# Designing an antibody against an SMI1/KNR4 family protein

The target is an SMI1/KNR4 family protein from Pseudomonadota.

Target sequence: MDAFQFNKEVKPLLKGYSVEYSTFANGDFGELERIELEGFNKLATVEFWSEGWIGIDIYDYAGDEQVMNILLSPEEKDLVPKAFEKFLDTLNRNS

Starting antibody Fv, numbered sequentially along each chain: VH: QVQLVQSGAEVKKPGASVKVSCKASGYTFTSYYMHWVRQAPGQGLEWMGRIFPKIDKAKYAPRLQDRVTMTRDTSTSTVYMELSSLRSEDTAVYYCAREESPNSIGYWGQGTTVTVSS VL: DVVMTQSPLSLPVTLGQPASISCKSSQSLVNDFGSTFLHWFQQRPGQSPRRLIYKVSTRASGVPDRFSGSGSGTDFTLKISRVEAEDVGVYYCMQATHTPYTFGQGTRLEIK

Modelled complex:
Amino acid sequence: MDAFQFNKEVKPLLKGYSVEYSTFANGDFGELERIELEGFNKLATVEFWSEGWIGIDIYDYAGDEQVMNILLSPEEKDLVPKAFEKFLDTLNRNS
Amino acid sequence: QVQLVQSGAEVKKPGASVKVSCKASGYTFTSYYMHWVRQAPGQGLEWMGRIFPKIDKAKYAPRLQDRVTMTRDTSTSTVYMELSSLRSEDTAVYYCAREESPNSIGYWGQGTTVTVSS
Amino acid sequence: DVVMTQSPLSLPVTLGQPASISCKSSQSLVNDFGSTFLHWFQQRPGQSPRRLIYKVSTRASGVPDRFSGSGSGTDFTLKISRVEAEDVGVYYCMQATHTPYTFGQGTRLEIK
């Protein structure tokens, strides 16, 4: 999973979210491609690092809490499909 | 280059309030959580809370939540931490620190010394 | 609150020798998604803390490879393979799995 694949395969399954893209150089895990999604009282951040790290953070305004927080190393690639299944489930559940 | 530049040292009396600023540069200010951490003289580090500047939403350490307020000004790329009803035990160096990735503090400001004395 | 306990609190070391710092948490630092938010910071004399190790074992940018982190669950270790003079300072572990975030007491590393 990278930002291109996210945009092709994950983003179309999310409706009603505003989406912003950004890039940052010289991070601790290399270059960062960040995708921010906001809608339905949630703010989600998905981060793809050039060294293969993936970050996911979902803040729920209604509960005033972080409902998803994950940082996957390149060695944890087997966890990526389940992480994005949970991401989609969380963003589509309680709009 | 990521830079976090904090306001200067403050001397306060018990019962007063202090407002410390942290001006960010070298990155997209609204895209990162900002944390506040303090260090009393000769002591360890205490997490005070964090703010997400994009949405002006903060989460505070329960021990401080009735006395601390975190705000931001996106036009100046600045976060603020205000601590009220100051006590002598609030004497500390106060740091702002930017999050690098989920739940991971990366860059630190230079610190602001706040002295509370009668 | 999660209690983070470091040992030793004072660590005199001969230059070129290894150093090891233990950090233990009062609860597991693995969250519901399998992430372990245990981080290490270095604070040199008179300076702000700086990031050292993210997520148990990953060195921050610019950190020499003589620094390594390991551990799981509740038991974590920071190692310096060969201590250099610039390594003098206080080392903190921090957990960010549970709110509020909490730090260990710090370990002061000094050259004998």
């Amino acid at each position: 999973m990278d930002a291109f694949q996210f945009n092709k395969e994950v983003k179309p399954l999310l409706k009603g979210y505003s989406v912003e893209y950004s890039t940052f150089a010289n991070g601790d895990f290399g270059e960062l491609e960040r995708i921010e999604l906001e809608g339905f009282n949630k703010l989600a951040t998905v981060e793809f690092w050039s060294e293969g790290w993936i970050g996911i953070d979902i803040y729920d305004y209604a509960g005033d809490e972080q409902v998803m927080n994950i940082l996957l190393s390149p060695e944890e690639k087997d966890l990526v499909p389940k992480a994005f299944e949970k991401f989609l489930d969380t963003l589509n559940r309680n709009s | 280059q990521v830079q976090l530049v904090q306001s200067g040292a403050e001397v306060k009396k018990p019962g007063a309030s202090v407002k410390v600023s942290c001006k960010a540069s070298g990155y997209t200010f609204t895209s990162y959580y900002m944390h506040w951490v303090r260090q009393a003289p000769g002591q360890g580090l205490e997490w005070m809370g964090r703010i997400f500047p994009k949405i002006d939403k903060a989460k505070y350490a329960p021990r401080l939540q009735d006395r601390v307020t975190m705000t931001r000004d996106t036009s100046t790329s600045t976060v603020y931490m205000e601590l009220s009803s100051l006590r002598s035990e609030d004497t500390a160096v106060y740091y702002c620190a930017r999050e690098e990735s989920p739940n991971s503090i990366g860059y630190w400001g230079q610190g602001t010394t706040v002295t509370v004395s009668s | 609150d999660v209690v983070m306990t470091q040992s030793p609190l004072s660590l005199p070391v001969t230059l070129g020798q290894p150093a090891s710092i233990s950090c233990k948490s009062s609860q597991s630092l693995v969250n519901d998604f399998g992430s372990t938010f245990l981080h290490w910071f270095q604070q040199r004399p008179g300076q702000s803390p700086r990031r050292l190790i993210y997520k148990v074992s990953t060195r921050a940018s610019g950190v020499p490879d003589r620094f390594s982190g390991s551990g799981s669950g509740t038991d974590f270790t920071l190692k310096i393979s060969r201590v250099e003079a610039e390594d003098v300072g206080v080392y903190y572990c921090m957990q960010a799995t549970h709110t509020p975030y909490t730090f260990g007491q710090g370990t002061r590393l000094e050259i004998k």

All structures and binding effects here are computed predictions, not measurements.

## Variant 1

Heavy-chain Glu100Trp + Tyr107Gln replaces a glutamate that hydrogen-bonds to the backbone of target Asp28, despite their like charges, and a tyrosine that grazes target Asn26. Predicted affinity is essentially unchanged, so the starting design remains the current lead. The tryptophan lies against target Asp28, Phe29 and Trp49, perhaps trading the hydrogen bond for packing.

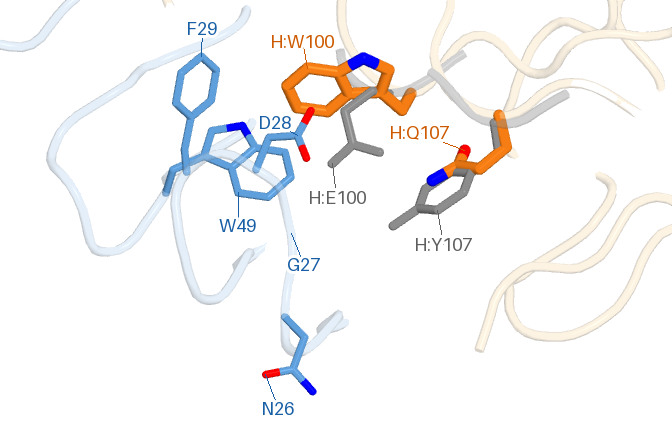
Heavy-chain Glu100Trp + Tyr107Gln, with old side chains gray, new ones orange, and target residues, including Asp28, Phe29 and Trp49, blue. Each close-up shows one of several predicted models, with close polar atoms joined by dashes; only those that persist from model to model count as bonds in the text.

## Variant 2

Heavy-chain Ser101Asp + Ser104Thr alters two serines, the first touching target Phe29, Trp49 and Leu71, the second just reaching Leu71. The pair is predicted to weaken binding greatly. No reliable complex emerges, but burying a carboxylate among hydrophobic residues is a plausible cost.

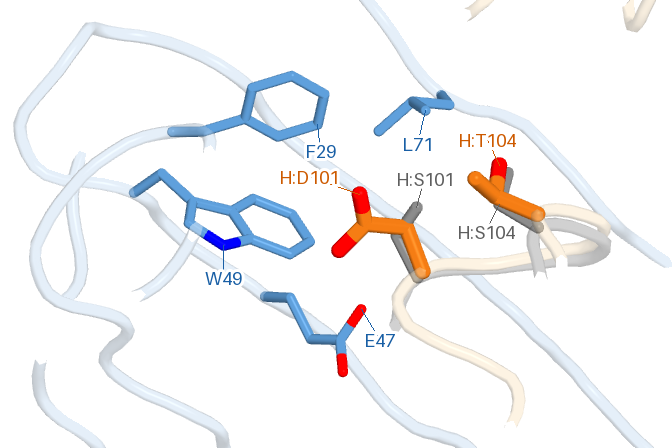
Heavy-chain Ser101Asp + Ser104Thr with target Phe29, Glu47, Trp49 and Leu71.

## Variant 3

Heavy-chain Phe52Asn + light-chain Phe33His replaces one ring resting on target Leu43 and another on target Met68, Ile70 and Lys86. Predicted affinity is far lower. Lost hydrophobic packing may be responsible, though the binding geometry is too uncertain to show it.

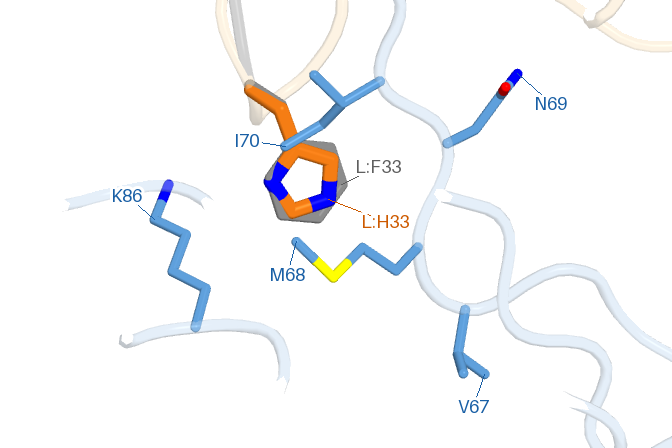
Light-chain Phe33His with target Met68, Ile70 and Lys86.

## Variant 4

Light-chain Asn31Gln + Phe33Asp changes the same light-chain ring and an asparagine that hydrogen-bonds to the backbone and side chain of target Asn69. The variant underperforms in silico. The glutamine only brushes Asn69 and the aspartate meets only target Ile70, suggesting losses in both polar fit and packing.

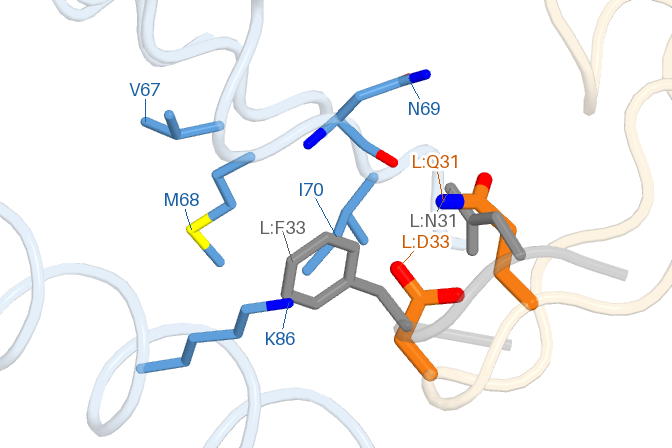
Light-chain Asn31Gln + Phe33Asp beside target Met68, Asn69 and Ile70.

## Variant 5

Heavy-chain Ser101Leu + light-chain Ser35Thr enlarges the serine facing target Phe29, Trp49 and Leu71, and another that hydrogen-bonds to the Leu71 backbone. This is predicted to strengthen binding, and both mutations enter the current lead.

The leucine keeps the old contacts and reaches target Trp53, while the threonine retains the hydrogen bond and adds packing against Leu71. Fuller coverage of this hydrophobic patch probably helps, although the two contributions cannot be separated.

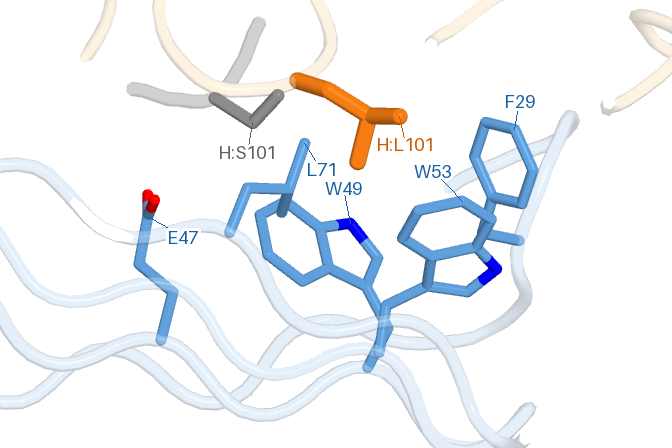
Heavy-chain Ser101Leu among target Phe29, Trp49, Trp53 and Leu71.

## Variant 6

Light-chain Thr35Tyr + Ser61His replaces the new threonine at target Leu71 and a serine touching target Asp28. Predicted affinity falls sharply. The histidine still touches Asp28, while the tyrosine spreads over target Ile70, Leu71 and Leu72 without the backbone hydrogen bond. A short hydroxyl side chain seems better suited to that strand.

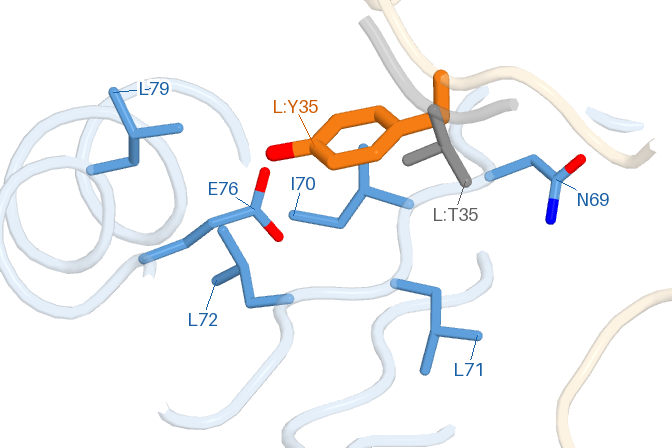
Light-chain Thr35Tyr against target Ile70, Leu71 and Leu72.

## Variant 7

In heavy-chain Ser31Trp + Lys54Gln, the outgoing serine contacts target Phe24 and Arg34, and the lysine forms salt bridges with target Glu20 and Glu36. The mutations are predicted to diminish binding. The tryptophan adds contact with target Ser22, but the glutamine hardly reaches Glu36. Lost charge pairing, added bulk or both could be responsible.

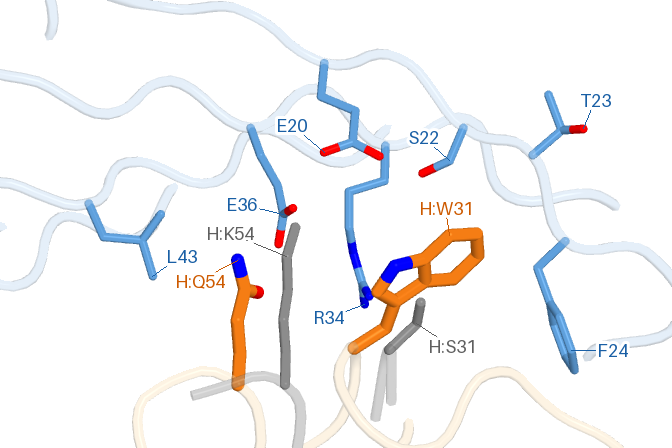
Heavy-chain Ser31Trp + Lys54Gln near target Glu20, Ser22, Phe24, Arg34 and Glu36.

## Variant 8

Heavy-chain Glu100Phe + light-chain Lys55Met removes two charges. The glutamate sits near target Asp28, and the lysine lies along target Trp53 and Leu71, bonding to the Leu71 backbone and pairing with Glu76. The variant underperforms by a wide margin in silico.

The phenylalanine meets target Phe29, and the methionine keeps the lysine's packing but neither polar interaction. Since position 100 tolerates an aromatic in variant 1, losing the lysine's amino group is the likelier cause.

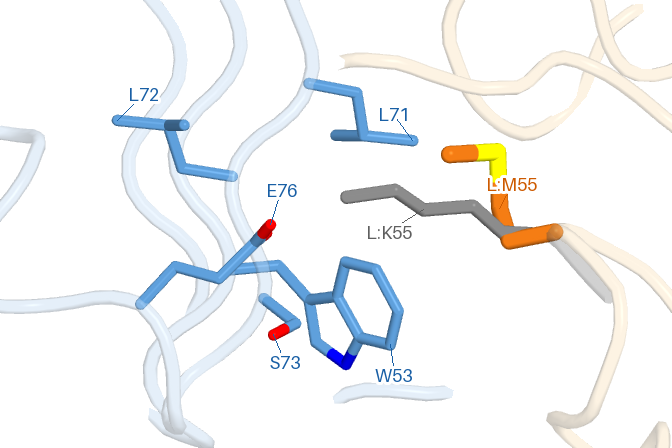
Light-chain Lys55Met with target Trp53, Leu71 and Glu76.

## Variant 9

Heavy-chain Thr28Arg + light-chain Ser61Tyr changes residues touching target Phe24 and Asp28, respectively. Predicted binding holds level, and neither is kept. Both contacts persist, and the arginine adds a salt bridge to target Glu20 and a hydrogen bond to Ser22. The cost of desolvating these groups may cancel the gain.

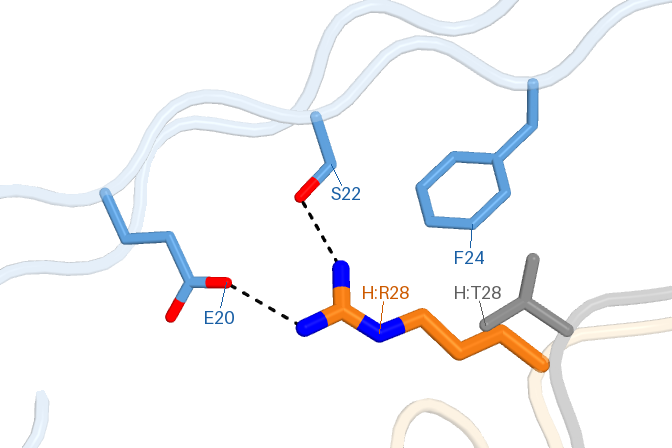
Heavy-chain Thr28Arg near target Glu20, Ser22 and Phe24.

## Variant 10

Heavy-chain Ser31Lys + Leu101Lys replaces the serine by target Phe24 and Arg34, and the leucine in the hydrophobic patch. Predicted affinity is much lower. Heavy-chain Lys31 gains salt bridges to target Glu20 and Glu36, but Lys101 misses target Trp53, and neighbouring heavy-chain Pro102 loses target Trp49 and Leu71. As in variant 2, the patch appears to disfavor charge at position 101.

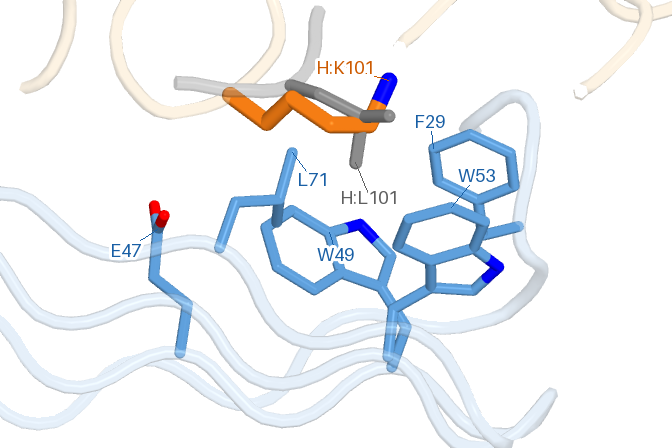
Heavy-chain Leu101Lys among target Phe29, Trp49, Trp53 and Leu71.

## Variant 11

Light-chain Phe33Tyr + Tyr101Phe adds a hydroxyl to the ring covering target Val67 through Ile70 and Lys86, and removes one from a residue without stable target contact. The combination is predicted to weaken binding. The new tyrosine retains Met68, Ile70 and Lys86, but heavy-chain Asn103 loses its hydrogen bond to target Asn69. Either mutation might have shifted the loops.

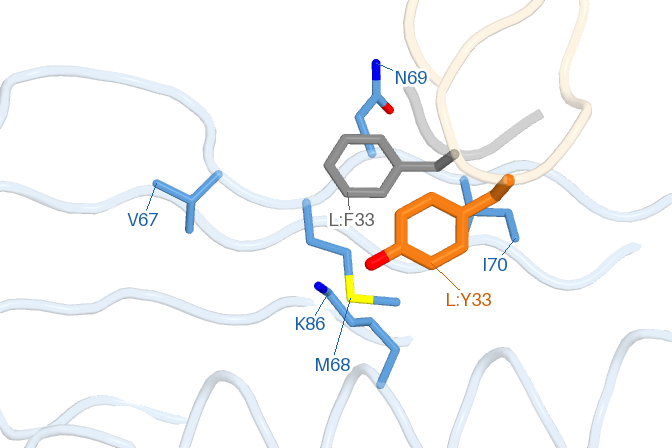
Light-chain Phe33Tyr beside target Val67 through Ile70 and Lys86.

## Variant 12

Heavy-chain Lys54His + light-chain Ser61His replaces the lysine paired with target Glu20 and Glu36, and the serine against target Asp28. Predicted affinity barely moves, and the current lead stands. The salt bridges disappear, while light-chain His61 hydrogen-bonds to target Glu51 and the Asp28 backbone, possibly compensating. Its tolerance here points toward light-chain Thr35Tyr as the main liability in variant 6.

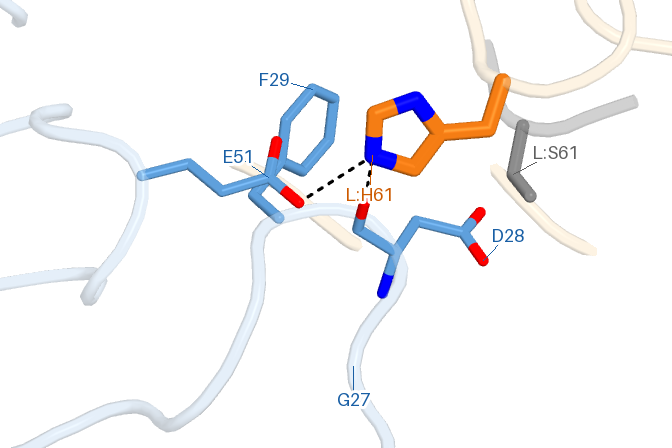
Light-chain Ser61His with target Asp28 and Glu51.

## Variant 13

Heavy-chain Phe52Asn + Gly106Ala changes a ring that now only skims target Glu36 and Leu43, and a glycine with no lasting target contact. The variant roughly matches the current lead in silico and is not retained. Neither new residue engages the target steadily. This casts suspicion on light-chain Phe33His in variant 3, although the background differs.

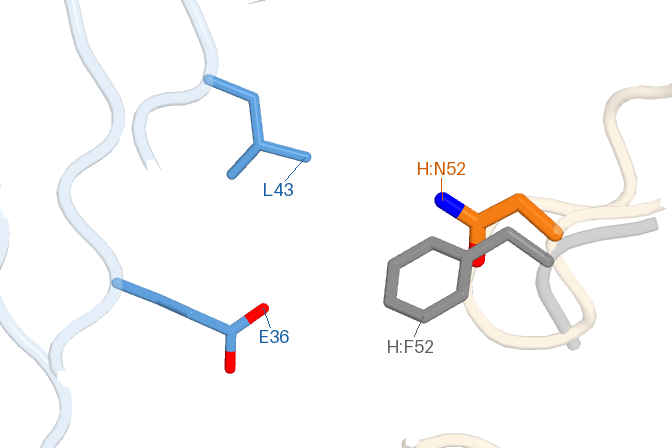
Heavy-chain Phe52Asn near target Glu36 and Leu43.

## Variant 14

Heavy-chain Ser31Gly + light-chain Phe33Tyr trims the serine that touches target Phe24 and bonds through its backbone to Arg34, and revisits the ring over target Val67 through Ile70. The pair is predicted to boost binding and joins the current lead.

The glycine keeps the Arg34 bond. The tyrosine lies on target Val67, Met68 and Asn69 and hydrogen-bonds to the Val67 backbone, while heavy-chain Tyr107 gains a bond to target Asp28. The Val67 bond is absent in variant 11, so any benefit of tyrosine seems to depend on the accompanying mutation.

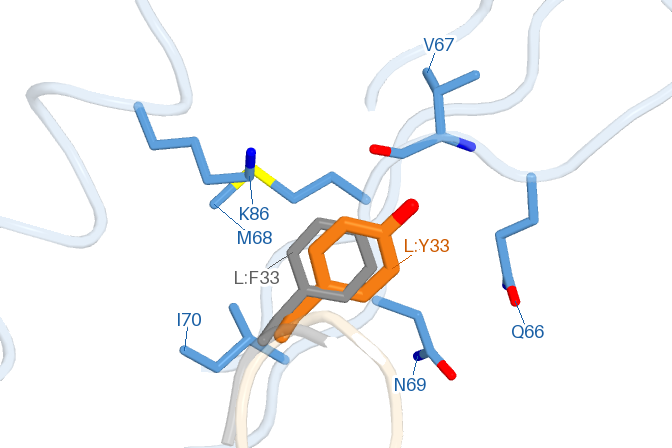
Light-chain Phe33Tyr alongside target Val67, Met68 and Asn69.

## Variant 15

Heavy-chain Pro102Ile + light-chain Thr58Asn replaces a proline resting on target Trp49 and Leu71, and a threonine against target Trp53. Predicted affinity is lower. The asparagine keeps Trp53, but the isoleucine instead meets target Gly55, Ile56 and Asp57. Proline's rigidity may help hold this loop on the hydrophobic patch.

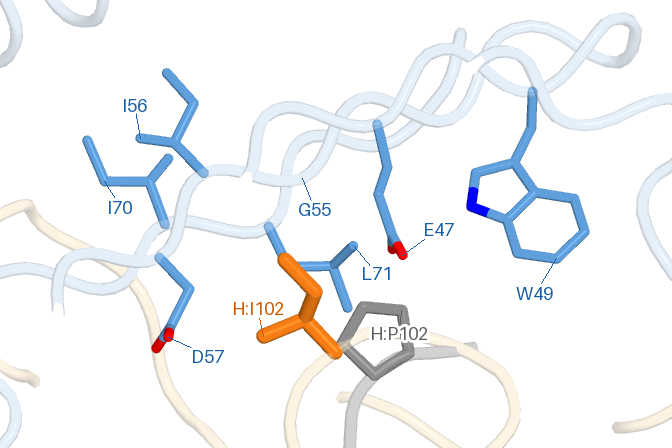
Heavy-chain Pro102Ile with target Trp49, Gly55, Ile56, Asp57 and Leu71.

## Variant 16

Heavy-chain Glu100Tyr + light-chain Tyr33Leu exchanges the glutamate at target Asp28 and Phe29, and the tyrosine bonded to target Val67. These mutations are predicted to diminish binding substantially. The new tyrosine still engages Asp28 and Phe29, whereas the leucine touches target Met68, Ile70 and Lys86 without the Val67 bond. Losing the light-chain ring may matter most, though heavy-chain Leu101 also loses target Trp53.

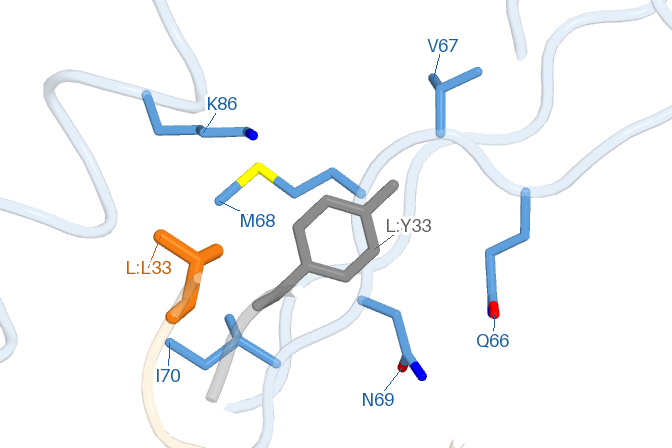
Light-chain Tyr33Leu near target Val67, Met68, Ile70 and Lys86.

## Variant 17

Light-chain Val30Leu + Leu38Phe enlarges two CDR-L1 residues, neither in steady contact with the target. The variant outperforms the current lead in silico, and both mutations are kept. The new residues also lack steady contacts, so the interface does not explain the gain. They may support the loop's shape.

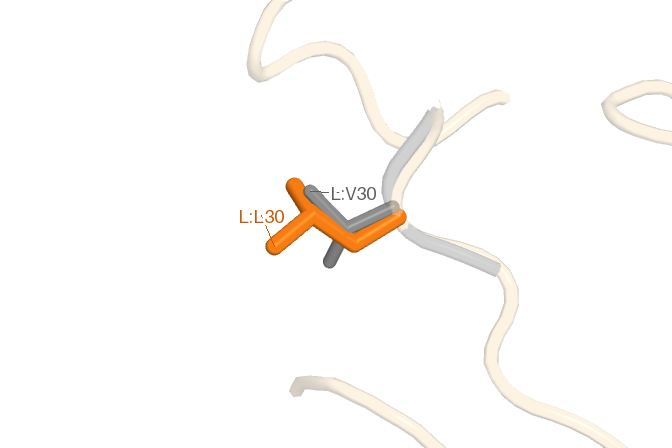
Light-chain Val30Leu, with no target residue near enough to draw.

## The resulting design and what the target favors

The best design overall carries heavy-chain Ser31Gly + Ser101Leu and light-chain Val30Leu + Phe33Tyr + Ser35Thr + Leu38Phe. Its predicted affinity is far higher than the starting design's, and its interface is modelled with confidence.

Final sequence: VH: QVQLVQSGAEVKKPGASVKVSCKASGYTFTGYYMHWVRQAPGQGLEWMGRIFPKIDKAKYAPRLQDRVTMTRDTSTSTVYMELSSLRSEDTAVYYCAREELPNSIGYWGQGTTVTVSS VL: DVVMTQSPLSLPVTLGQPASISCKSSQSLLNDYGTTFFHWFQQRPGQSPRRLIYKVSTRASGVPDRFSGSGSGTDFTLKISRVEAEDVGVYYCMQATHTPYTFGQGTRLEIK

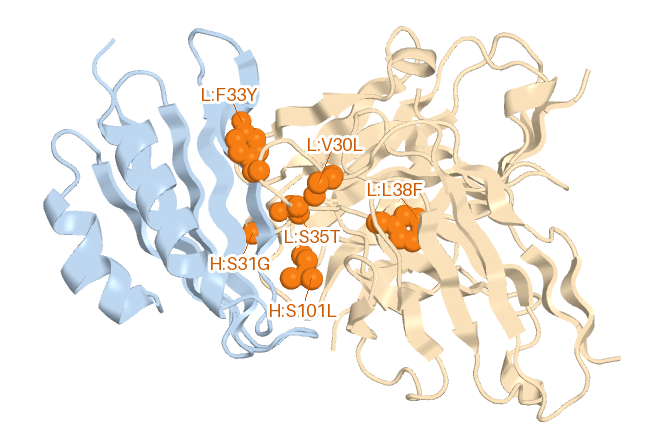
The final complex, with the target pale blue, the antibody pale orange and side chains that differ from the start as orange spheres.

The predictions favor nonpolar coverage of target Phe29, Trp49, Trp53 and Leu71, supplied by leucine at heavy-chain 101 with proline beside it. Along the target strand from Val67 to Leu71, they favor backbone hydrogen bonds combined with packing. This calls for asparagine at light-chain 31, phenylalanine or, in a suitable context, tyrosine at 33, a small hydroxyl residue at 35, and lysine at 55, which also pairs with target Glu76.

Heavy-chain 28 and 52 and light-chain 61 appear more permissive, and glycine suffices at heavy-chain 31, where the backbone engages target Arg34. Extra salt bridges do not by themselves ensure higher predicted affinity, whereas loop residues outside the interface can raise it.

Because the mutations come in pairs, individual preferences remain inferences. With that caution, the predictions argue against charge at heavy-chain 101, bulk at light-chain 35, and giving up heavy-chain Pro102, light-chain Lys55 or the six-membered ring at light-chain 33.